Biochemist: A phenylalanine in a short helix stands out at this site, on an iron ABC transporter substrate-binding protein from Nostocales. The binder is an antibody Fv, numbered sequentially along each chain.

Target: MGNITFVKENQEVIAADGANLRQKALQNNIDIYKLFGKMMNCGGYGQCGCCVVEVVEGMENLSPRTDAENRLLKKKPENCRLACQTLVNGPVSVVTKP

Starting Fv: VH: EVQLVESGGGLVQPGGSLRLSCAASEFTVSSSIISWVRQAPGKGLEWVSVIDDTGSTYYADSVKGRFTISRDNSKNTLYLQMNSLRAEDTGVYYCARYEFGSTGYWGQGTLVTVSS VL: DIQMTQSPSSLSASVGDRVTITCQASQDDNSYKNWYQQKPGKAPKLLIFDVDILMTGVPSRFSASGSGTDFTFTISSLQPEDIATYYCHQGGDDSGTFGQGTRLEIK

Structural biologist: That is the target's Phe36, flanked by Leu35 and, further along the helix, Lys38, Met39 and Met40. Every structure and binding effect here is computed, not measured. Each mutant is compared with the template, the best design so far.

Biochemist: What does light-chain D50R do?

Structural biologist: Predicted binding hardly changes, so the template stays. In CDR-L2, Asp50 has no persistent target contact, whereas arginine hydrogen-bonds to the backbone of target Gly49 and Leu72. Those bonds may merely offset the cost of immobilising a flexible side chain.

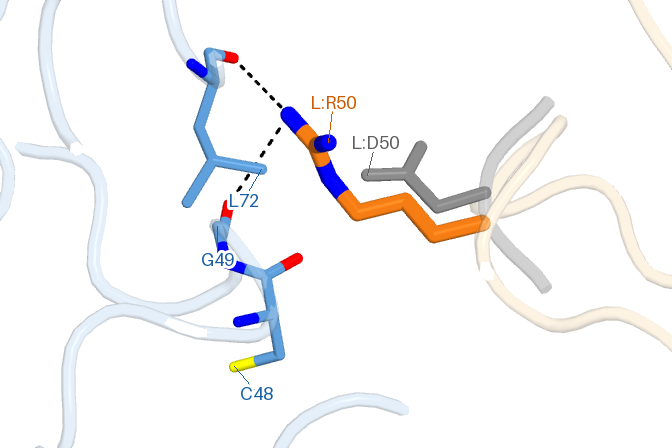
Light-chain D50R near target Gly49 and Leu72, with the old side chain gray, the new one orange and target residues blue. These views use one predicted model apiece and draw its polar contacts as dashes; the text counts only contacts that most of the models share.

Biochemist: And heavy-chain F100L?

Structural biologist: The modelled interaction gets weaker. From CDR-H3, Phe100 spreads across target Met40, Asn41, Cys42, Gln47 and Cys48. Leucine retains only Cys42, probably lacking the breadth to cover this patch.

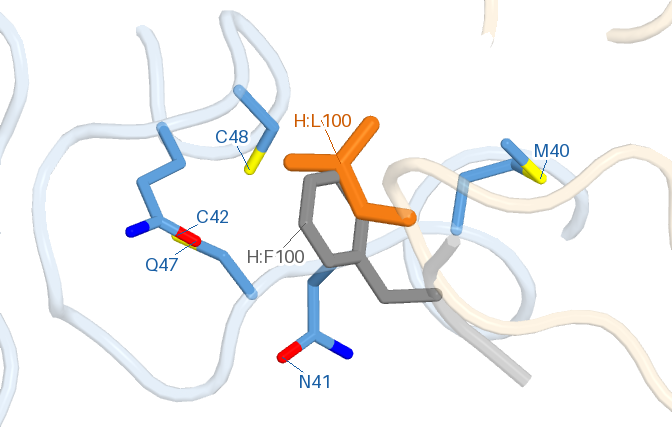
Heavy-chain F100L with target Met40, Asn41, Cys42, Gln47 and Cys48.

Biochemist: What about light-chain S95L?

Structural biologist: It is predicted to bind better and becomes the template. In CDR-L3, serine grazes target Leu35, and leucine also brushes Phe36. Meanwhile heavy-chain Trp47 gains target Phe36 and Met39, though light-chain Phe49 loses Phe36. The benefit may be indirect, with leucine reshaping the hydrophobic surroundings of the helix.

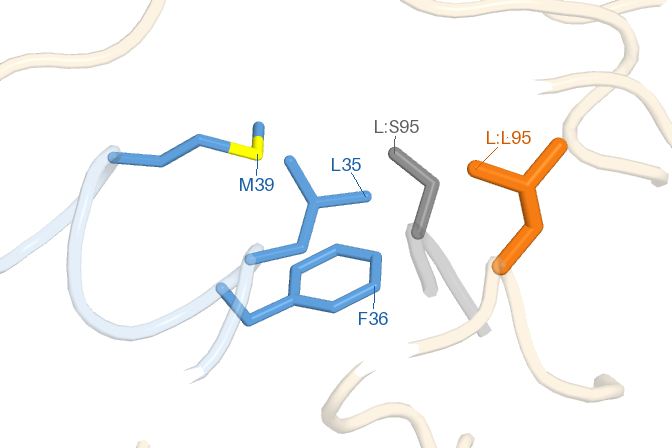
Light-chain S95L beside target Leu35, Phe36 and Met39.

Biochemist: Light-chain I53M?

Structural biologist: This mutant is predicted to bind more tightly, and the mutation is carried forward. In the template, CDR-L2's Ile53 only skims target Cys48. Methionine rests against it, plausibly because its unbranched side chain reaches further.

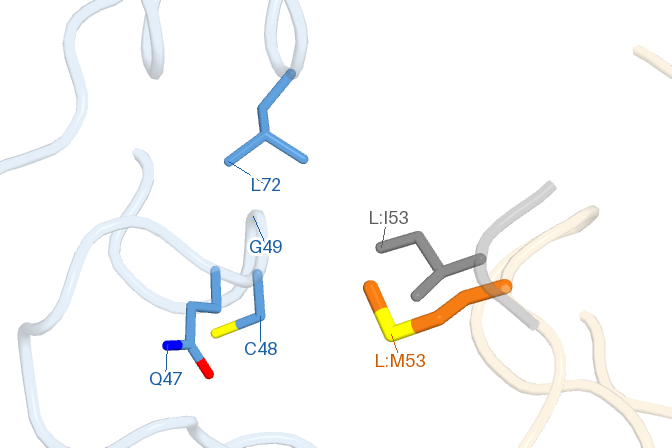
Light-chain I53M near target Gln47 and Cys48.

Biochemist: How does light-chain L95S fare?

Structural biologist: Predicted binding is worse, so leucine stays. Serine makes no lasting target contact, and heavy-chain Trp47 loses target Phe36 and Met39 again, supporting an indirect role for leucine.

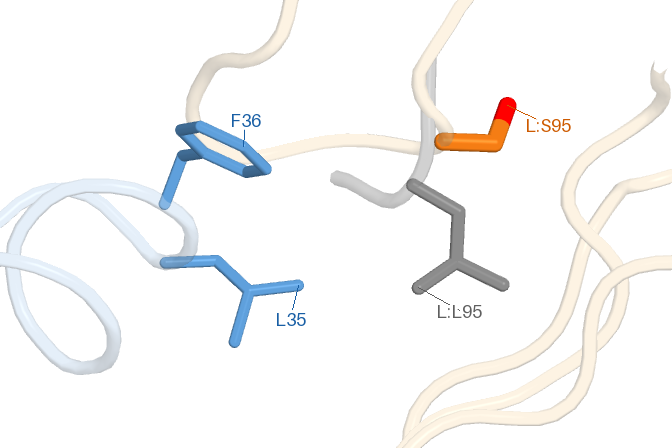
Light-chain L95S with target Leu35 and Phe36.

Biochemist: Take heavy-chain I33L/light-chain L95F.

Structural biologist: The modelled interaction gets much weaker. Leucine in CDR-H1 still meets target Lys38 and Met39, and phenylalanine still brushes Leu35 and Phe36. However, light-chain Asp93 loses its salt bridge to target Lys97 and its hydrogen bond to the Leu35 backbone. This pair alone cannot tell us which mutation is responsible.

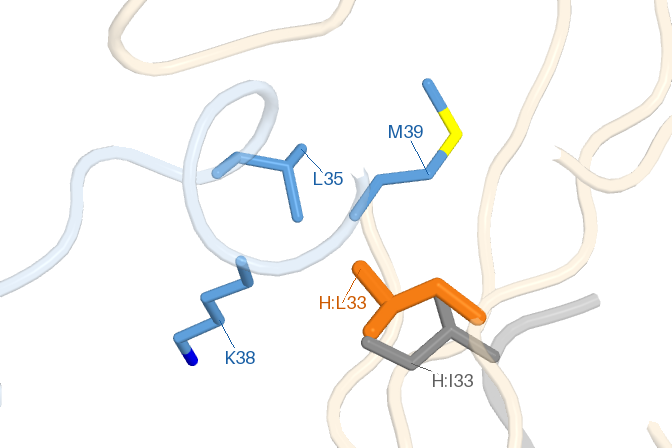
Heavy-chain I33L near target Leu35, Lys38 and Met39.

Biochemist: And heavy-chain I33V?

Structural biologist: It is predicted to bind about as well, and isoleucine stays. Valine preserves the contacts with target Lys38 and Met39, while heavy-chain Val50 picks up Met39. A smaller branched hydrophobe apparently suffices.

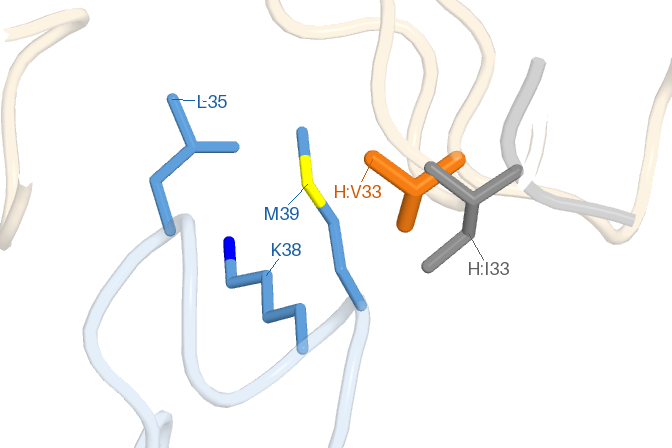
Heavy-chain I33V near target Leu35, Lys38 and Met39.

Biochemist: What happens with heavy-chain Y98F/light-chain M55Q?

Structural biologist: The modelled interaction gets stronger, and both enter the template. In CDR-H3, Tyr98 lies against target Met40, while phenylalanine engages Met39 too. In CDR-L2, glutamine gives up methionine's faint touch on Met40, and light-chain Phe49 regains target Phe36. Shedding a hydroxyl may suit those nonpolar methionines, but neither mutation can be credited separately.

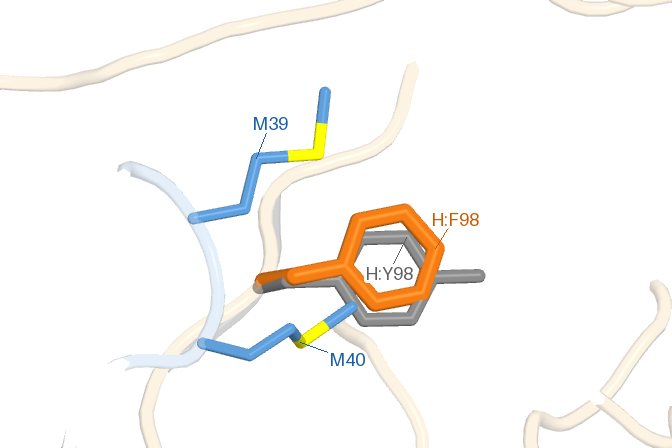
Heavy-chain Y98F with target Met39 and Met40.

Biochemist: Light-chain L95F by itself?

Structural biologist: It is predicted to bind far more weakly. Like leucine, the ring only grazes target Leu35 and Phe36, but heavy-chain Val50 loses Leu35 and light-chain Asp93 loses target Lys34. Its bulk may displace neighbours, which could also account for the earlier pair containing it.

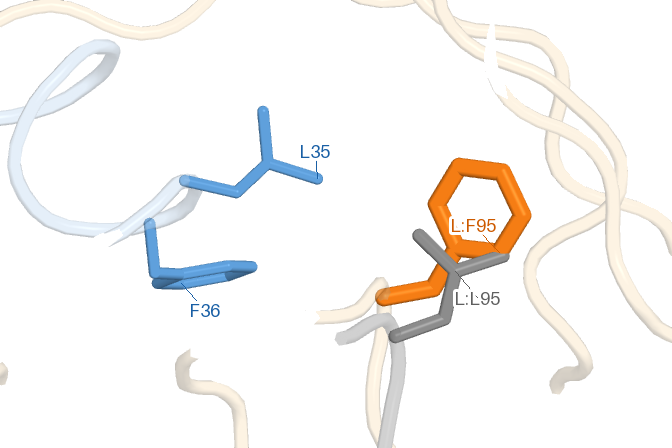
Light-chain L95F beside target Leu35 and Phe36.

Biochemist: Consider heavy-chain I33P/Y58L.

Structural biologist: Predicted binding is much worse. Proline keeps isoleucine's contacts with target Lys38 and Met39. In CDR-H2, Tyr58 leans on target Leu35 and hydrogen-bonds to Lys38, whereas leucine scarcely reaches Leu35 and cannot make that bond. Either this loss or proline's backbone constraint could be at fault.

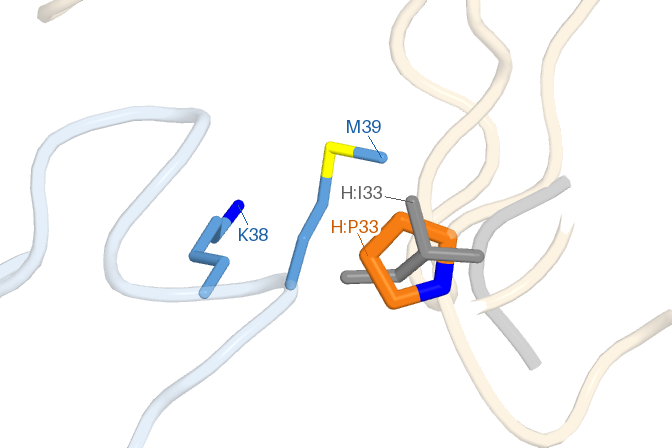
Heavy-chain I33P with target Lys38 and Met39.

Biochemist: What about light-chain Y32P?

Structural biologist: The modelled interaction weakens sharply. In CDR-L1, Tyr32 covers target Lys34, Phe36 and Gly37, and proline holds none of them. Light-chain Asn30 also loses its hydrogen bonds to target Lys34 and Pro98, suggesting that the loop is disturbed beyond the missing aromatic ring.

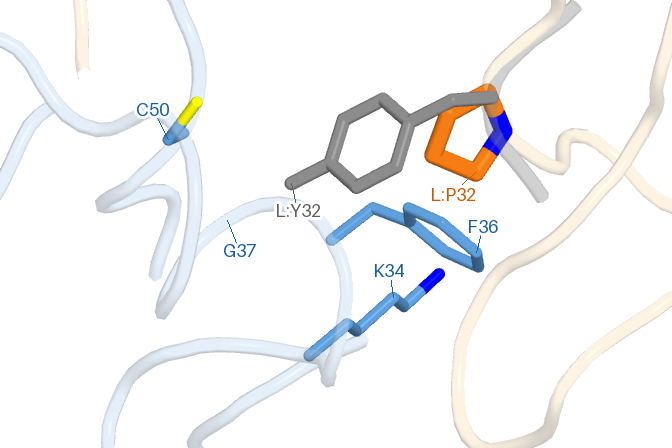
Light-chain Y32P near target Lys34, Phe36, Gly37 and Cys50.

Biochemist: And light-chain N30S/L95D?

Structural biologist: This pair is predicted to bind far worse. Serine still hydrogen-bonds to target Lys34 and Pro98, though without asparagine's packing against Pro98. Aspartate has no stable target contact, and light-chain Gly92 loses its backbone bond to target Phe36. A charge beside hydrophobic residues is a plausible cause, but the effects aren't separated.

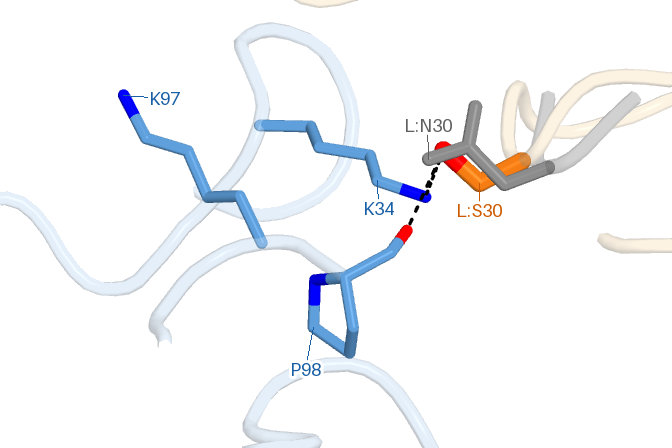
Light-chain N30S with target Lys34, Lys97 and Pro98.

Biochemist: Heavy-chain F98L/light-chain H89L?

Structural biologist: It is expected to bind much more weakly. Heavy-chain Leu98 keeps target Met40 but loses Met39. In CDR-L3, Leu89 meets target Phe36 just as histidine does. Flat rings may fit this helix better, though either replacement could be responsible.

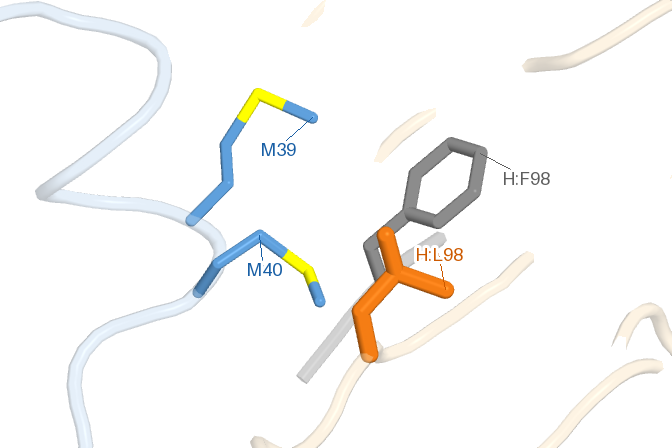
Heavy-chain F98L beside target Met39 and Met40.

Biochemist: How about heavy-chain F100H?

Structural biologist: The modelled interaction becomes far weaker. Histidine hydrogen-bonds to target Asn41 and touches Cys42 and Gly43, but gives up phenylalanine's contacts with Met40 and Gln47. The heavy-chain Tyr58 bond to target Lys38 and the light-chain Asp93 salt bridge also disappear. Together with the leucine mutant, this suggests the patch prefers a broad, nonpolar ring.

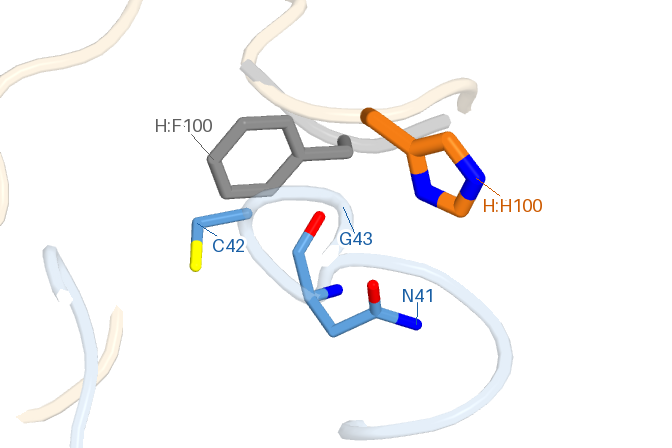
Heavy-chain F100H near target Asn41, Cys42 and Gly43, with the old binder overlaid on the new pose.

Biochemist: And light-chain G92Q?

Structural biologist: It is predicted to bind worse. Glutamine preserves this CDR-L3 residue's backbone hydrogen bonds to target Leu35 and Phe36 and adds a bond to Lys34. But light-chain Asn30 loses its hold on target Pro98, perhaps crowded by the new side chain.

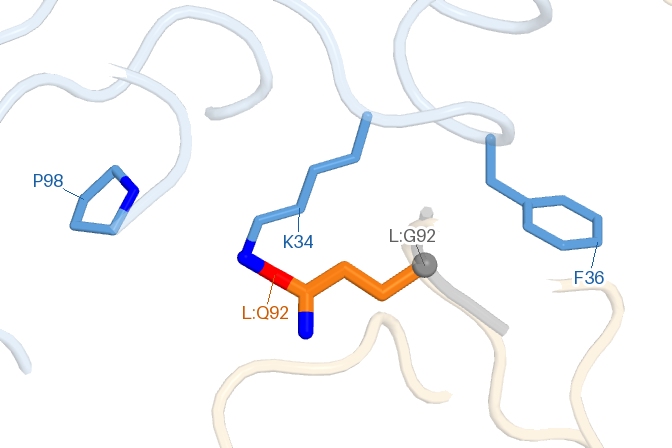
Light-chain G92Q with target Lys34, Phe36 and Pro98.

Biochemist: Which design comes out best?

Structural biologist: The template carrying heavy-chain Y98F and light-chain I53M/M55Q/S95L. It is predicted to bind far better than the starting Fv, with a confidently modelled interface.

Final Fv: VH: EVQLVESGGGLVQPGGSLRLSCAASEFTVSSSIISWVRQAPGKGLEWVSVIDDTGSTYYADSVKGRFTISRDNSKNTLYLQMNSLRAEDTGVYYCARFEFGSTGYWGQGTLVTVSS VL: DIQMTQSPSSLSASVGDRVTITCQASQDDNSYKNWYQQKPGKAPKLLIFDVDMLQTGVPSRFSASGSGTDFTFTISSLQPEDIATYYCHQGGDDLGTFGQGTRLEIK

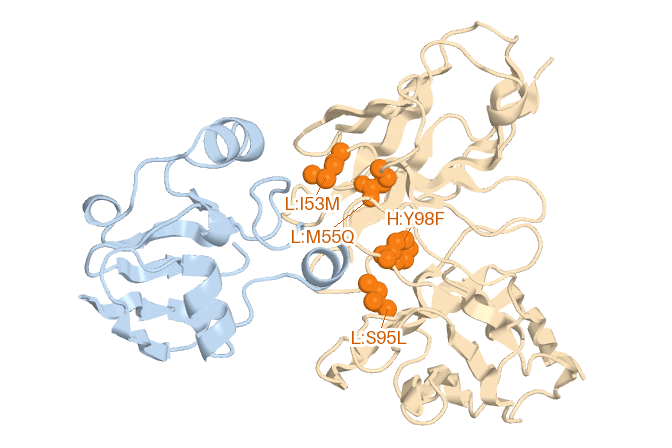
The final complex, with the target pale blue, the binder pale orange and side chains that differ from the start as orange spheres.

Biochemist: So what does this target want from a binder?

Structural biologist: The predictions favor aromatic cover for target Phe36, Met39 and Met40, supplied by light-chain Tyr32 and Phe49 and heavy-chain Trp47 and Phe98, with heavy-chain Phe100 extending onto the adjoining loop. They favor light-chain methionine at 53 against target Cys48, leucine at 95 and glycine at 92, while heavy-chain 33 accepts isoleucine or valine.

Polar contacts complete the modelled interface: heavy-chain Asp52 and Tyr58 with target Lys38, light-chain Asp93 with target Lys97, and light-chain Asn30 with target Lys34 and Pro98. The predictions argue against proline at light-chain 32, serine or phenylalanine at light-chain 95, leucine or histidine at heavy-chain 100, and adding hydrogen bonds at the expense of existing packing.